Changing an antibody Fv against a Lachnospiraceae cofactor-biosynthesis protein

The target is a dinitrogenase iron-molybdenum cofactor biosynthesis protein from Lachnospiraceae, and the sequence used here may be only one domain of it. The cofactor in its name sits at the active site of molybdenum nitrogenase, the enzyme that fixes nitrogen.

Target sequence: MIIAVPYENKQVYQHFGKTETFKIYEASDGRIAAEEILSTNGHGHGELVGILKERRVSVVICGGIGTGAQNSLTQNGIQFFGGVIGEADKAVEDYLLNQLKYDSNVKCDHHHEEGHHEKGHAHSCTSH

The binder is an antibody Fv of two chains, VH and VL, each numbered sequentially from its first residue.

Starting binder, VH and VL: VH: QVQLQQSGAELVKPGASVKLSCKASGYDFTKYVIYWVKQRPGQGLEWIGEINPRNGDTNFNEKFKSKATLTVDKSSSTAYMQLSSLTSEDSAVYYCTRALYMAYWGQGTLVTVSA VL: DIQMTQSPASLSVSVGETVTITCRASENIDNDLAWYQQKQGKSPQLLVYAAAFLADGVPSRFSGSGSGTQYSLKINSLQSEDFGSYYCQHSEGLPYTFGGGTKLEIK

Here is the predicted structure of the unmutated complex.
Amino acid sequence: MIIAVPYENKQVYQHFGKTETFKIYEASDGRIAAEEILSTNGHGHGELVGILKERRVSVVICGGIGTGAQNSLTQNGIQFFGGVIGEADKAVEDYLLNQLKYDSNVKCDHHHEEGHHEKGHAHSCTSH
Amino acid sequence: QVQLQQSGAELVKPGASVKLSCKASGYDFTKYVIYWVKQRPGQGLEWIGEINPRNGDTNFNEKFKSKATLTVDKSSSTAYMQLSSLTSEDSAVYYCTRALYMAYWGQGTLVTVSA
Amino acid sequence: DIQMTQSPASLSVSVGETVTITCRASENIDNDLAWYQQKQGKSPQLLVYAAAFLADGVPSRFSGSGSGTQYSLKINSLQSEDFGSYYCQHSEGLPYTFGGGTKLEIK
């Protein structure tokens, strides 16, 4: 399977719609066979799911992700796991071991994430 | 320019061992698993096993688990396969190849086991 | 282990013809299938990955299709450089296995 992670400085980048890179993993049977960096080449936020589809991504592990991107991933048969924080490699390893900590209800902020109002303590998604 | 350069042909006697090499260049050696594939003359391809150069982890086709030993030397970006207790069934071309999807192949090493 | 059954074992055809090679998996492999071409005396070369996607530099006369347990490689308007052996291979899980191969001979 192919796993994609919005990626910056070894970390899961927290804003799916704004990521400039994905880290791509080929994996099966609990092990990683390859890892590569995929540039988004500055493409707009609405084009990211198309890029992942062209690369045959089946799973996305991410932090914040807006409702539009979630719907687009689902419509394209791409499974996603949101609300993930920390090192990208560790998140993928945890996923392969069925130990990934994720938020099944991850959303872009219902009240918009504009920085003036703290909505708990997670930096969830930005606009999508 | 990803390249996998394999060692030269081997002529060996039954019961001996041989160590084949696969030198990688043009990419980060630690980011991709190396696979090994056997092809007997005029026959198809068999997956022998794999090694992760980052940590040395291996997985084998059970058929080859007692036959093949896989190692790496990160400092020289070289993968090795040792074949033990050679018989005529081991006479073949052996390839190393790299993930993703086995897109890059070495040129193959012919091993001939002859009494 | 997942077994890959490839057919035909050999085929003799003329330049300009269309060829279809089939591969059947013993269980669902979820499009984790590749096709390789091997010319005599050379290493295999990746043609198709993920059942349907052409590797870089592969001519558009090659196409892959299928799902589940049934897959095909099609070569349209066959050219003299296309003769050789063709192999399917699954990567759904370990061990990886290859089909028995198809030898394509130009008449």
């Amino acid at each position: 399977m192919i796993i994609a992670v919005p990626y910056e400085n070894k970390q899961v980048y927290q804003h799916f719609g704004k990521t400039e890179t994905f880290k791509i993993y080929e994996a099966s049977d609990g092990r990683i066979a390859a890892e590569e960096i995929l540039s988004t080449n500055g493409h707009g936020h609405g084009e990211l799911v198309g890029i992942l589809k062209e690369r045959r991504v089946s799973v996305v592990i991410c932090g914040g992700i807006g409702t539009g991107a979630q719907n687009s991933l689902t419509q394209n048969g791409i499974q996603f796991f949101g609300g993930v924080i920390g090192e990208a490699d560790k998140a993928v390893e945890d996923y392969l071991l069925n130990q990934l900590k994720y938020d099944s209800n991850v959303k872009c902020d219902h009240h918009h994430e504009e920085g003036h109002h703290e909505k708990g303590h997670a930096h969830s998604c930005t606009s999508h | 320019q990803v390249q996998l350069q394999q060692s030269g042909a081997e002529l060996v006697k039954p019961g001996a061992s041989v160590k084949l090499s696969c030198k990688a260049s043009g990419y980060d050696f630690t980011k991709y698993v190396i696979y090994w594939v056997k092809q007997r003359p005029g026959q198809g391809l068999e997956w022998i096993g794999e090694i992760n150069p980052r940590n040395g982890d291996t997985n084998f086709n059970e058929k080859f688990k007692s036959k093949a030993t896989l190692t790496v030397d990160k400092s020289s970006s070289t993968a090795y396969m040792q074949l033990s207790s050679l018989t005529s069934e081991d006479s073949a071309v052996y390839y190393c190849t790299r993930a993703l999807y086995m897109a890059y192949w070495g040129q193959g090493t012919l091993v001939t086991v002859s009494a | 282990d997942i077994q890959m059954t490839q057919s035909p074992a050999s085929l003799s055809v003329s330049v300009g013809e269309t060829v279809t090679i089939t591969c059947r998996a013993s269980e669902n492999i979820d499009n984790d299938l590749a096709w390789y071409q091997q010319k005599q005396g050379k290493s295999p070369q990746l043609l198709v990955y993920a059942a349907a996607f052409l590797a870089d530099g592969v001519p558009s006369r090659f196409s892959g299709s299928g799902s589940g347990t049934q897959y095909s490689l099609k070569i349209n308007s066959l050219q003299s450089e296309d003769f050789g052996s063709y192999y399917c291979q699954h990567s759904e899980g370990l061990p990886y296995t290859f089909g028995g191969g198809t030898k394509l001979e130009i008449k």

The site was mostly exposed β-strand. Target residues I24 to E26 and R31 to E36 formed its centre, with M1 and I2 alongside and D29 in a loop. R55 and R56 lay towards one edge, and D89 came from a helix. The surface was therefore mixed: greasy patches at I2, I24 and A34, acids at E26, D29, E35 and E36, and a prominent base at R31.

In the starting model, VH covered the strands. K31 and R54 formed salt bridges with target E35, Y32 contacted A34 and E36, V33 paired backbone to backbone with A33, E50 formed a salt bridge with R31, and L100 rested on E26 and A34. VL held the loop side, with L94 on D29 and R31, Y96 hydrogen-bonded to R31, and A50 and F53 against R56.

Nothing here was measured: a structure prediction model supplied the poses, and its confidence in each interface stood in for the effect of each sequence change.

Round 1. The mutation was Y to R at position 96 of VL. Y96 had made a hydrogen bond to target R31. Predicted affinity decreased sharply, and the starting design remained the current lead. The model could not place the variant convincingly, so there were no new contacts to read. A likely reason is charge, since arginine brought a second positive group towards R31.

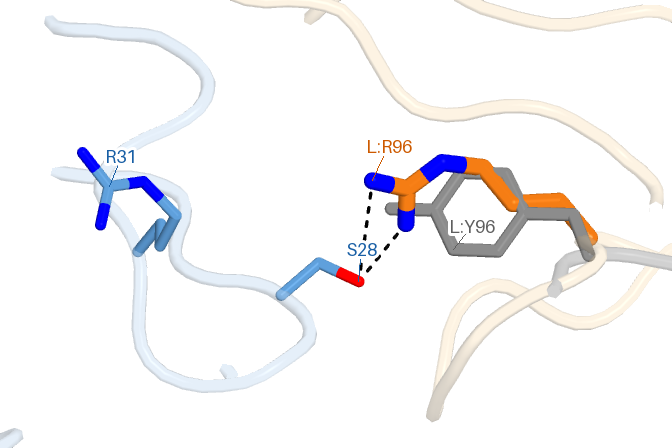
VL Y96R near target residues S28 and R31, with the old side chain in gray, the new one in orange and the target in blue. Each close-up shows one of several predicted models, with close polar atoms joined by dashes; only those that persist from model to model count as bonds in the text.

Round 2. The same VL position was changed again, this time Y to F at position 96, which kept the ring but removed the hydroxyl that could hydrogen-bond to R31. Predicted affinity was essentially unchanged, so the current lead stayed in place. F96 made only slight contact with R31. Elsewhere, VH E50 now lay against R31, while VH K31 lost its packing on E35. The hydrogen bond was apparently worth little to the prediction.

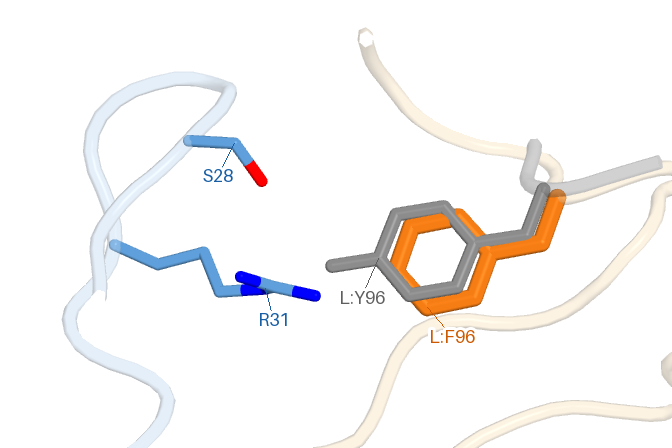
VL Y96F near target residues S28 and R31.

Round 3. In VL, the mutation was G to P at position 93, where the glycine had only grazed target S28 and D29. Predicted affinity decreased, and the current lead was kept. P93 still brushed D29. VL E92 gained contact with S28 and the backbone of VH Y101 gained a hydrogen bond to E26, but VL A50 lost its contact with R56. With gains and losses so mixed, the contacts do not explain the drop.

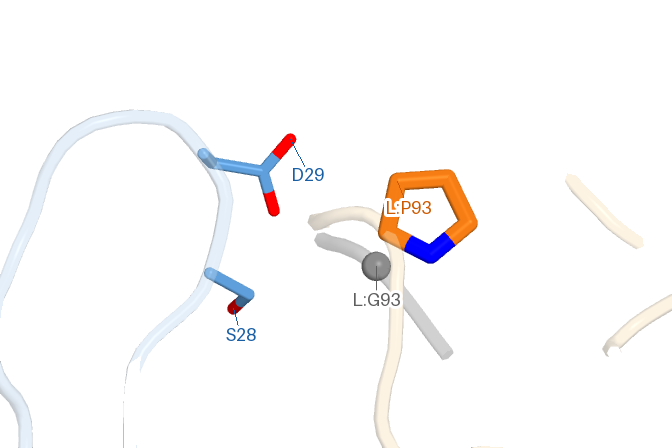
VL G93P near target residues S28 and D29.

Round 4. Three mutations came together: Y to M at position 32 of VH, N to F at position 59 of VH, and L to M at position 94 of VL. Y32 had packed on target A34 and E36 and hydrogen-bonded to E36, N59 had only skimmed R31, and L94 had covered D29 and R31 while its backbone hydrogen-bonded to D29. Predicted affinity decreased sharply, and the current lead did not change. No trustworthy pose emerged. Methionine at VH 32 cannot replace tyrosine's hydrogen bond to E36, which may have contributed, but the three effects cannot be separated.

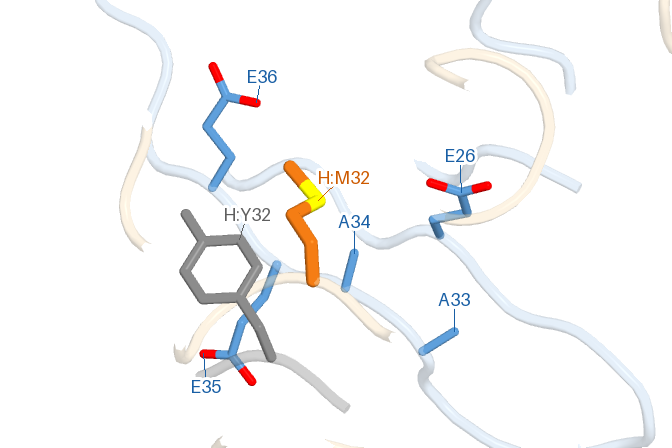
VH Y32M, one of three mutations in this round, near target residues E26, A33, A34, E35 and E36.

Round 5. The mutation was K to Q at position 31 of VH. K31 had formed a salt bridge with target E35, packed on it and paired with it through the backbone, although it also sat near the like-charged K23. Predicted affinity decreased sharply, leaving the current lead as it was. The model found no dependable placement. Glutamine is neutral, so loss of the charge pairing with E35 probably mattered more than any relief from K23.

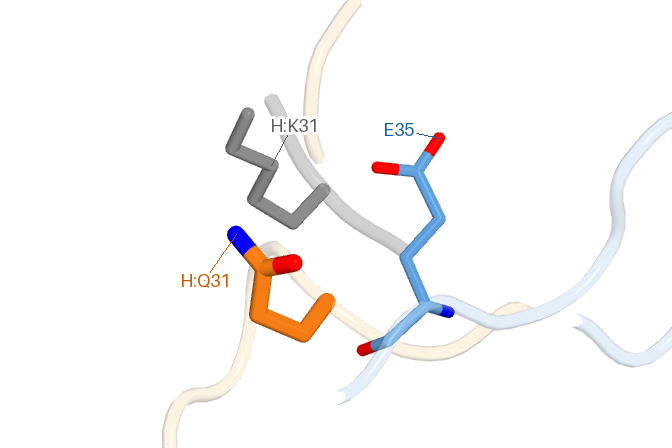
VH K31Q near target residue E35.

Round 6. In VL, the mutation was D to E at position 32, a residue with no steady contact to the target. Predicted affinity increased, and this design became the current lead. E32 made light contact with target M1, and the backbone of VH Y101 gained a hydrogen bond to E26. Glutamate keeps the negative charge on a longer side chain, so extra reach towards M1 may have helped, though so slight a contact explains little by itself.

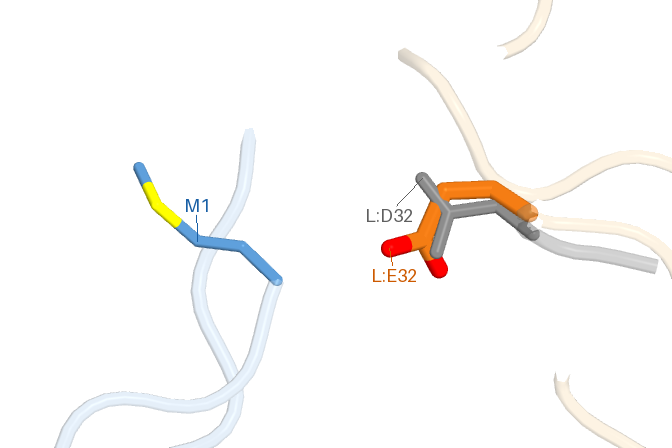
VL D32E near target residue M1.

Round 7. The mutation was E to D at position 50 of VH, where the glutamate had formed a salt bridge with target R31. Predicted affinity decreased sharply, and the round 6 design stayed the current lead. D50 still formed the salt bridge, so loss of charge cannot be the cause. VL Y96 gained a hydrogen bond to S28, but VL L94 lost both its backbone hydrogen bond to D29 and its packing on R31. The shorter acid may have fitted the surrounding interface less well.

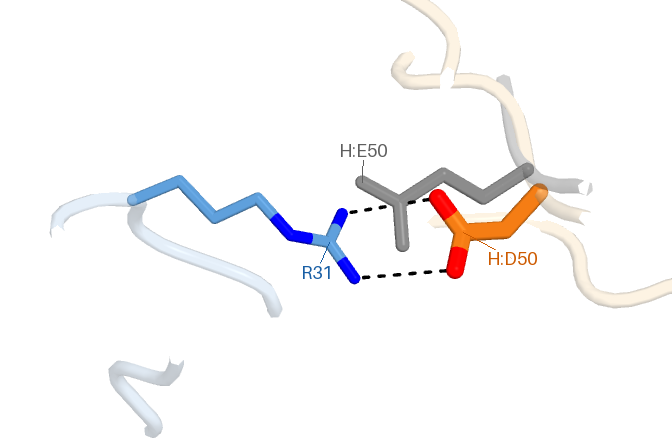
VH E50D near target residue R31.

Round 8. In VH, the mutation was Y to R at position 35, where the tyrosine had lightly touched target R31 and A33. Predicted affinity decreased sharply, and the current lead was retained. No reliable pose was available. Arginine placed a positive charge near R31, so repulsion is a reasonable inference.

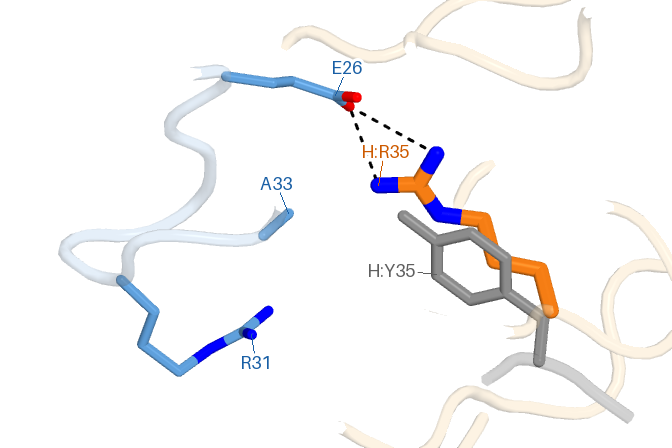
VH Y35R near target residues E26, R31 and A33.

Round 9. The mutation was L to F at position 100 of VH, where the leucine had packed on target E26, A34 and E36. Predicted affinity increased, and this design replaced the current lead. F100 kept those contacts and extended them to I2, I24 and E35, while its backbone hydrogen-bonded to E26. The larger aromatic side chain probably covered more of this partly greasy surface.

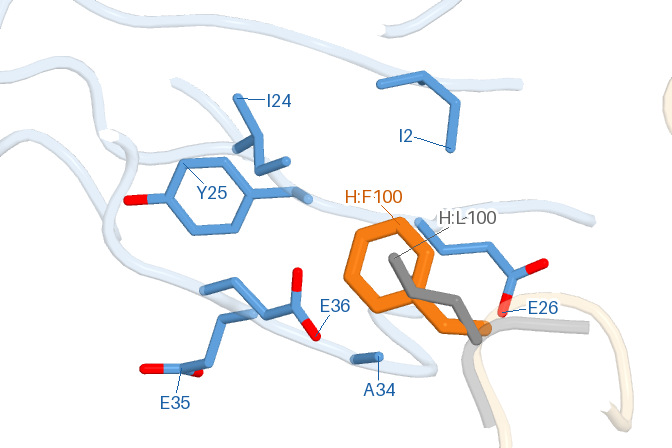
VH L100F near target residues I2, I24, Y25, E26, A34, E35 and E36.

Round 10. Three mutations were combined: R to K at position 54 of VH, G to L at position 93 of VL, and Y to F at position 96 of VL. R54 had formed a salt bridge with target E35, G93 had barely met D29, and Y96 had hydrogen-bonded to R31. Predicted affinity increased, and the triple mutant became the current lead. K54 preserved the salt bridge, L93 now packed on D29, and F96 only grazed S28 and R31. The added bulk of L93 may have helped. Y to F at position 96 had been neutral alone in the starting design, but the gain still cannot be assigned to any one change.

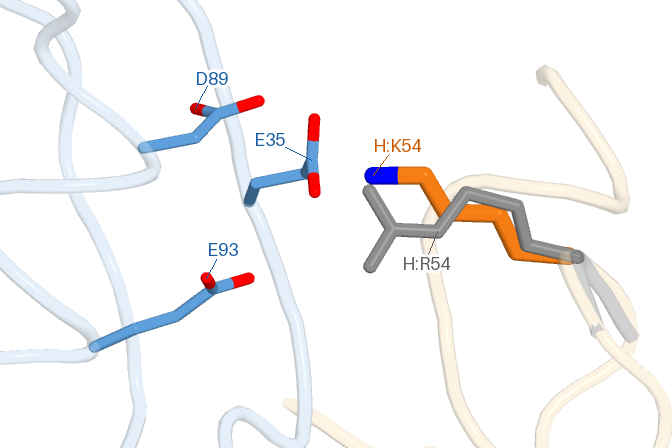
VH R54K, one of three mutations in this round, near target residues E35, D89 and E93.

Round 11. Another trio followed: E to K at position 50 of VH, E to D at position 92 of VL, and F back to Y at position 96 of VL. E50 had formed a salt bridge with target R31, while E92 and F96 had made only light contacts, E92 with S28 and D29, F96 with S28 and R31. Predicted affinity decreased sharply, and the current lead held. K50 now sat near the like-charged R31, and Y96 hydrogen-bonded to S28. VL L93 lost its packing on D29, and backbone hydrogen bonds from VH F100 to E26 and VL L94 to D29 disappeared. Charge repulsion at position 50 is a plausible contributor, but the mutations were not tested separately.

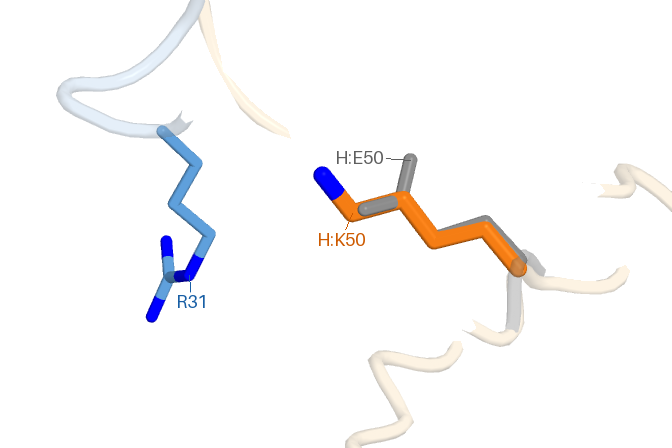
VH E50K, one of three mutations in this round, near target residue R31.

Round 12. The mutation was L to D at position 94 of VL. L94 had packed on target D29 and R31, with a backbone hydrogen bond to D29. Predicted affinity decreased, so the current lead remained. D94 kept the backbone hydrogen bond and gained a salt bridge with R31, but it also put a negative charge close to D29. That repulsion may have offset the new pairing. Around it, VH N59, F100 and Y101 gained packing on R31, Y25 and E26 respectively, while F100 lost its backbone hydrogen bond to E26.

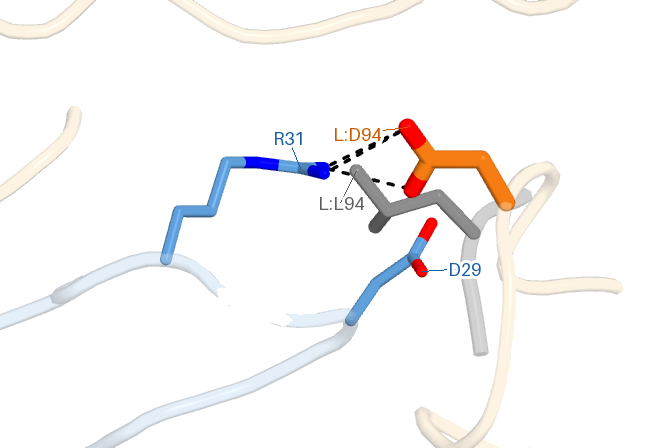
VL L94D near target residues D29 and R31.

Round 13. The same leucine was then replaced by an aromatic residue, L to Y at position 94 of VL. Predicted affinity decreased, and the current lead was unchanged. Y94 retained the contacts with target D29 and R31 and added a hydrogen bond to R31. VH Y35 also hydrogen-bonded to R31, and VH F100 and Y101 gained packing on Y25 and E26, but F100 again lost its backbone hydrogen bond to E26. These mostly favourable local contacts do not explain the decline.

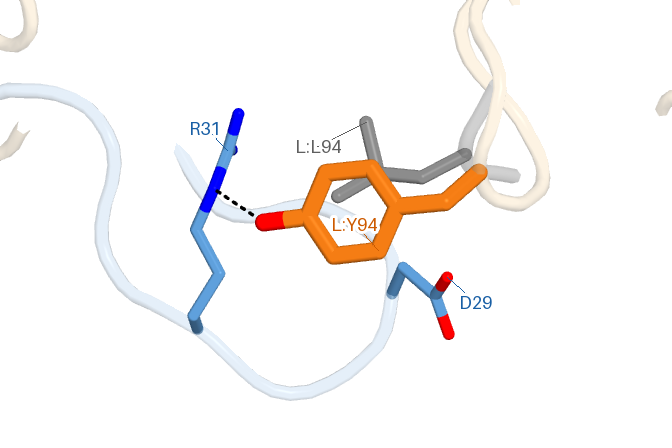
VL L94Y near target residues D29 and R31.

Round 14. Three mutations were made at once: Y to K at position 35 of VH, E to L at position 32 of VL, and F to D at position 53 of VL. Y35 had lightly touched target E26, R31 and A33, E32 had hydrogen-bonded to the backbone of M1, and F53 had packed on R56. Predicted affinity decreased sharply, and the current lead survived. The model gave no usable pose. Lysine near R31 again suggests charge repulsion, but the loss cannot be divided among the three.

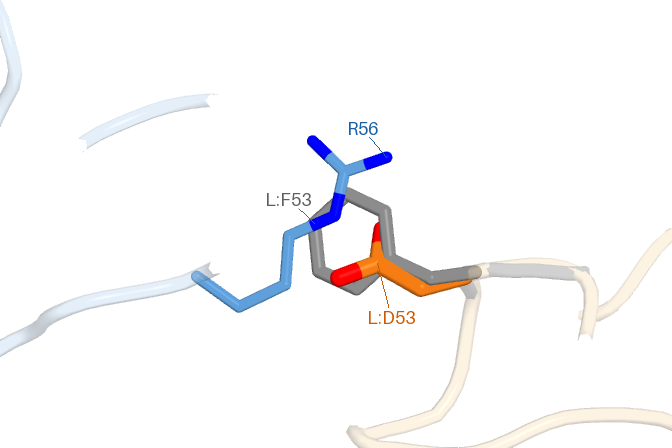
VL F53D, one of three mutations in this round, laid onto the earlier design's pose near target residue R56.

Round 15. The mutation was Y to P at position 101 of VH, where the tyrosine had packed on target I2 and its backbone had hydrogen-bonded to E26. Predicted affinity decreased, and the current lead was not replaced. P101 kept no steady contact with the target. Proline lacks tyrosine's large aromatic side chain, which probably explains the lost cover over I2.

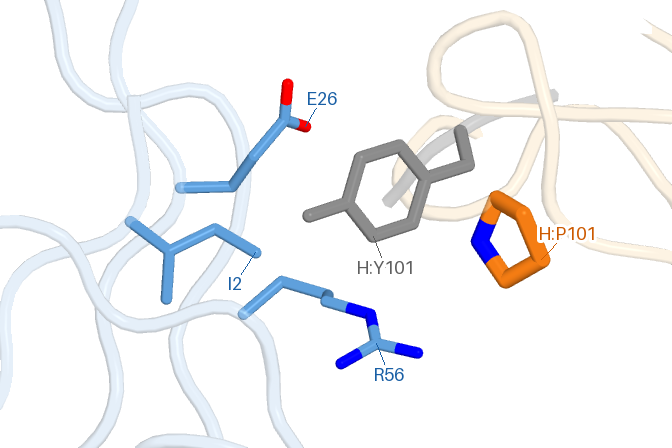
VH Y101P near target residues I2, E26 and R56.

The best design overall was therefore the one from round 10. It carries R54K and L100F in VH, and D32E, G93L and Y96F in VL, with a predicted affinity far above that of the starting binder.

Final binder, VH and VL: VH: QVQLQQSGAELVKPGASVKLSCKASGYDFTKYVIYWVKQRPGQGLEWIGEINPKNGDTNFNEKFKSKATLTVDKSSSTAYMQLSSLTSEDSAVYYCTRAFYMAYWGQGTLVTVSA VL: DIQMTQSPASLSVSVGETVTITCRASENIDNELAWYQQKQGKSPQLLVYAAAFLADGVPSRFSGSGSGTQYSLKINSLQSEDFGSYYCQHSELLPFTFGGGTKLEIK

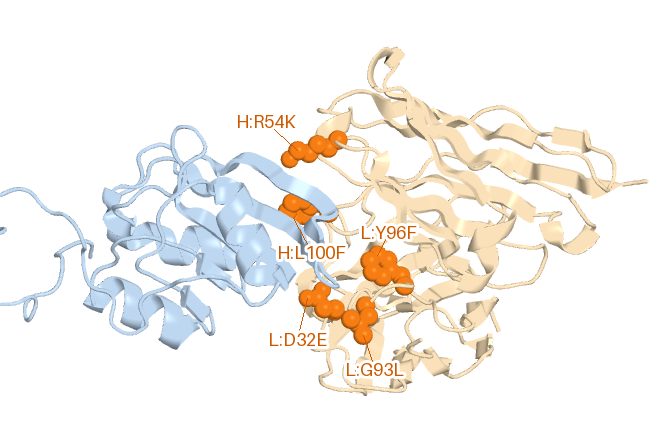
The whole final complex, with the target in pale blue, the binder in pale orange and the side chains that differ from the start as orange spheres.

What this target wants from a binder, as far as the predictions show, is charge matched closely to its strands, with aromatic cover over the greasy patches. In VH, they favor a positive side chain at position 31 facing E35, and either arginine or lysine at 54 can pair with the same acid. They favor glutamate at 50 opposite R31: aspartate kept the salt bridge yet did much worse, so charge alone is not enough. Phenylalanine at 100 is the clearest single gain in packing, and tyrosine at 101 is worth keeping beside it. Tyrosine at 32 and 35 also looks worth keeping, though methionine at 32 was tested only within a trio.

In VL, the predictions favor glutamate at 32 near M1 and leucine at 94 over D29 and R31. Leucine at 93 belonged to a successful trio, whereas proline there did worse. At 96, phenylalanine serves about as well as tyrosine, and arginine is best avoided. Phenylalanine at 53 covers R56, but its replacement was never tested alone. The broad caution is to keep added positive charge away from R31 and added negative charge away from D29, and not to assume that one new hydrogen bond or salt bridge will improve the interface as a whole.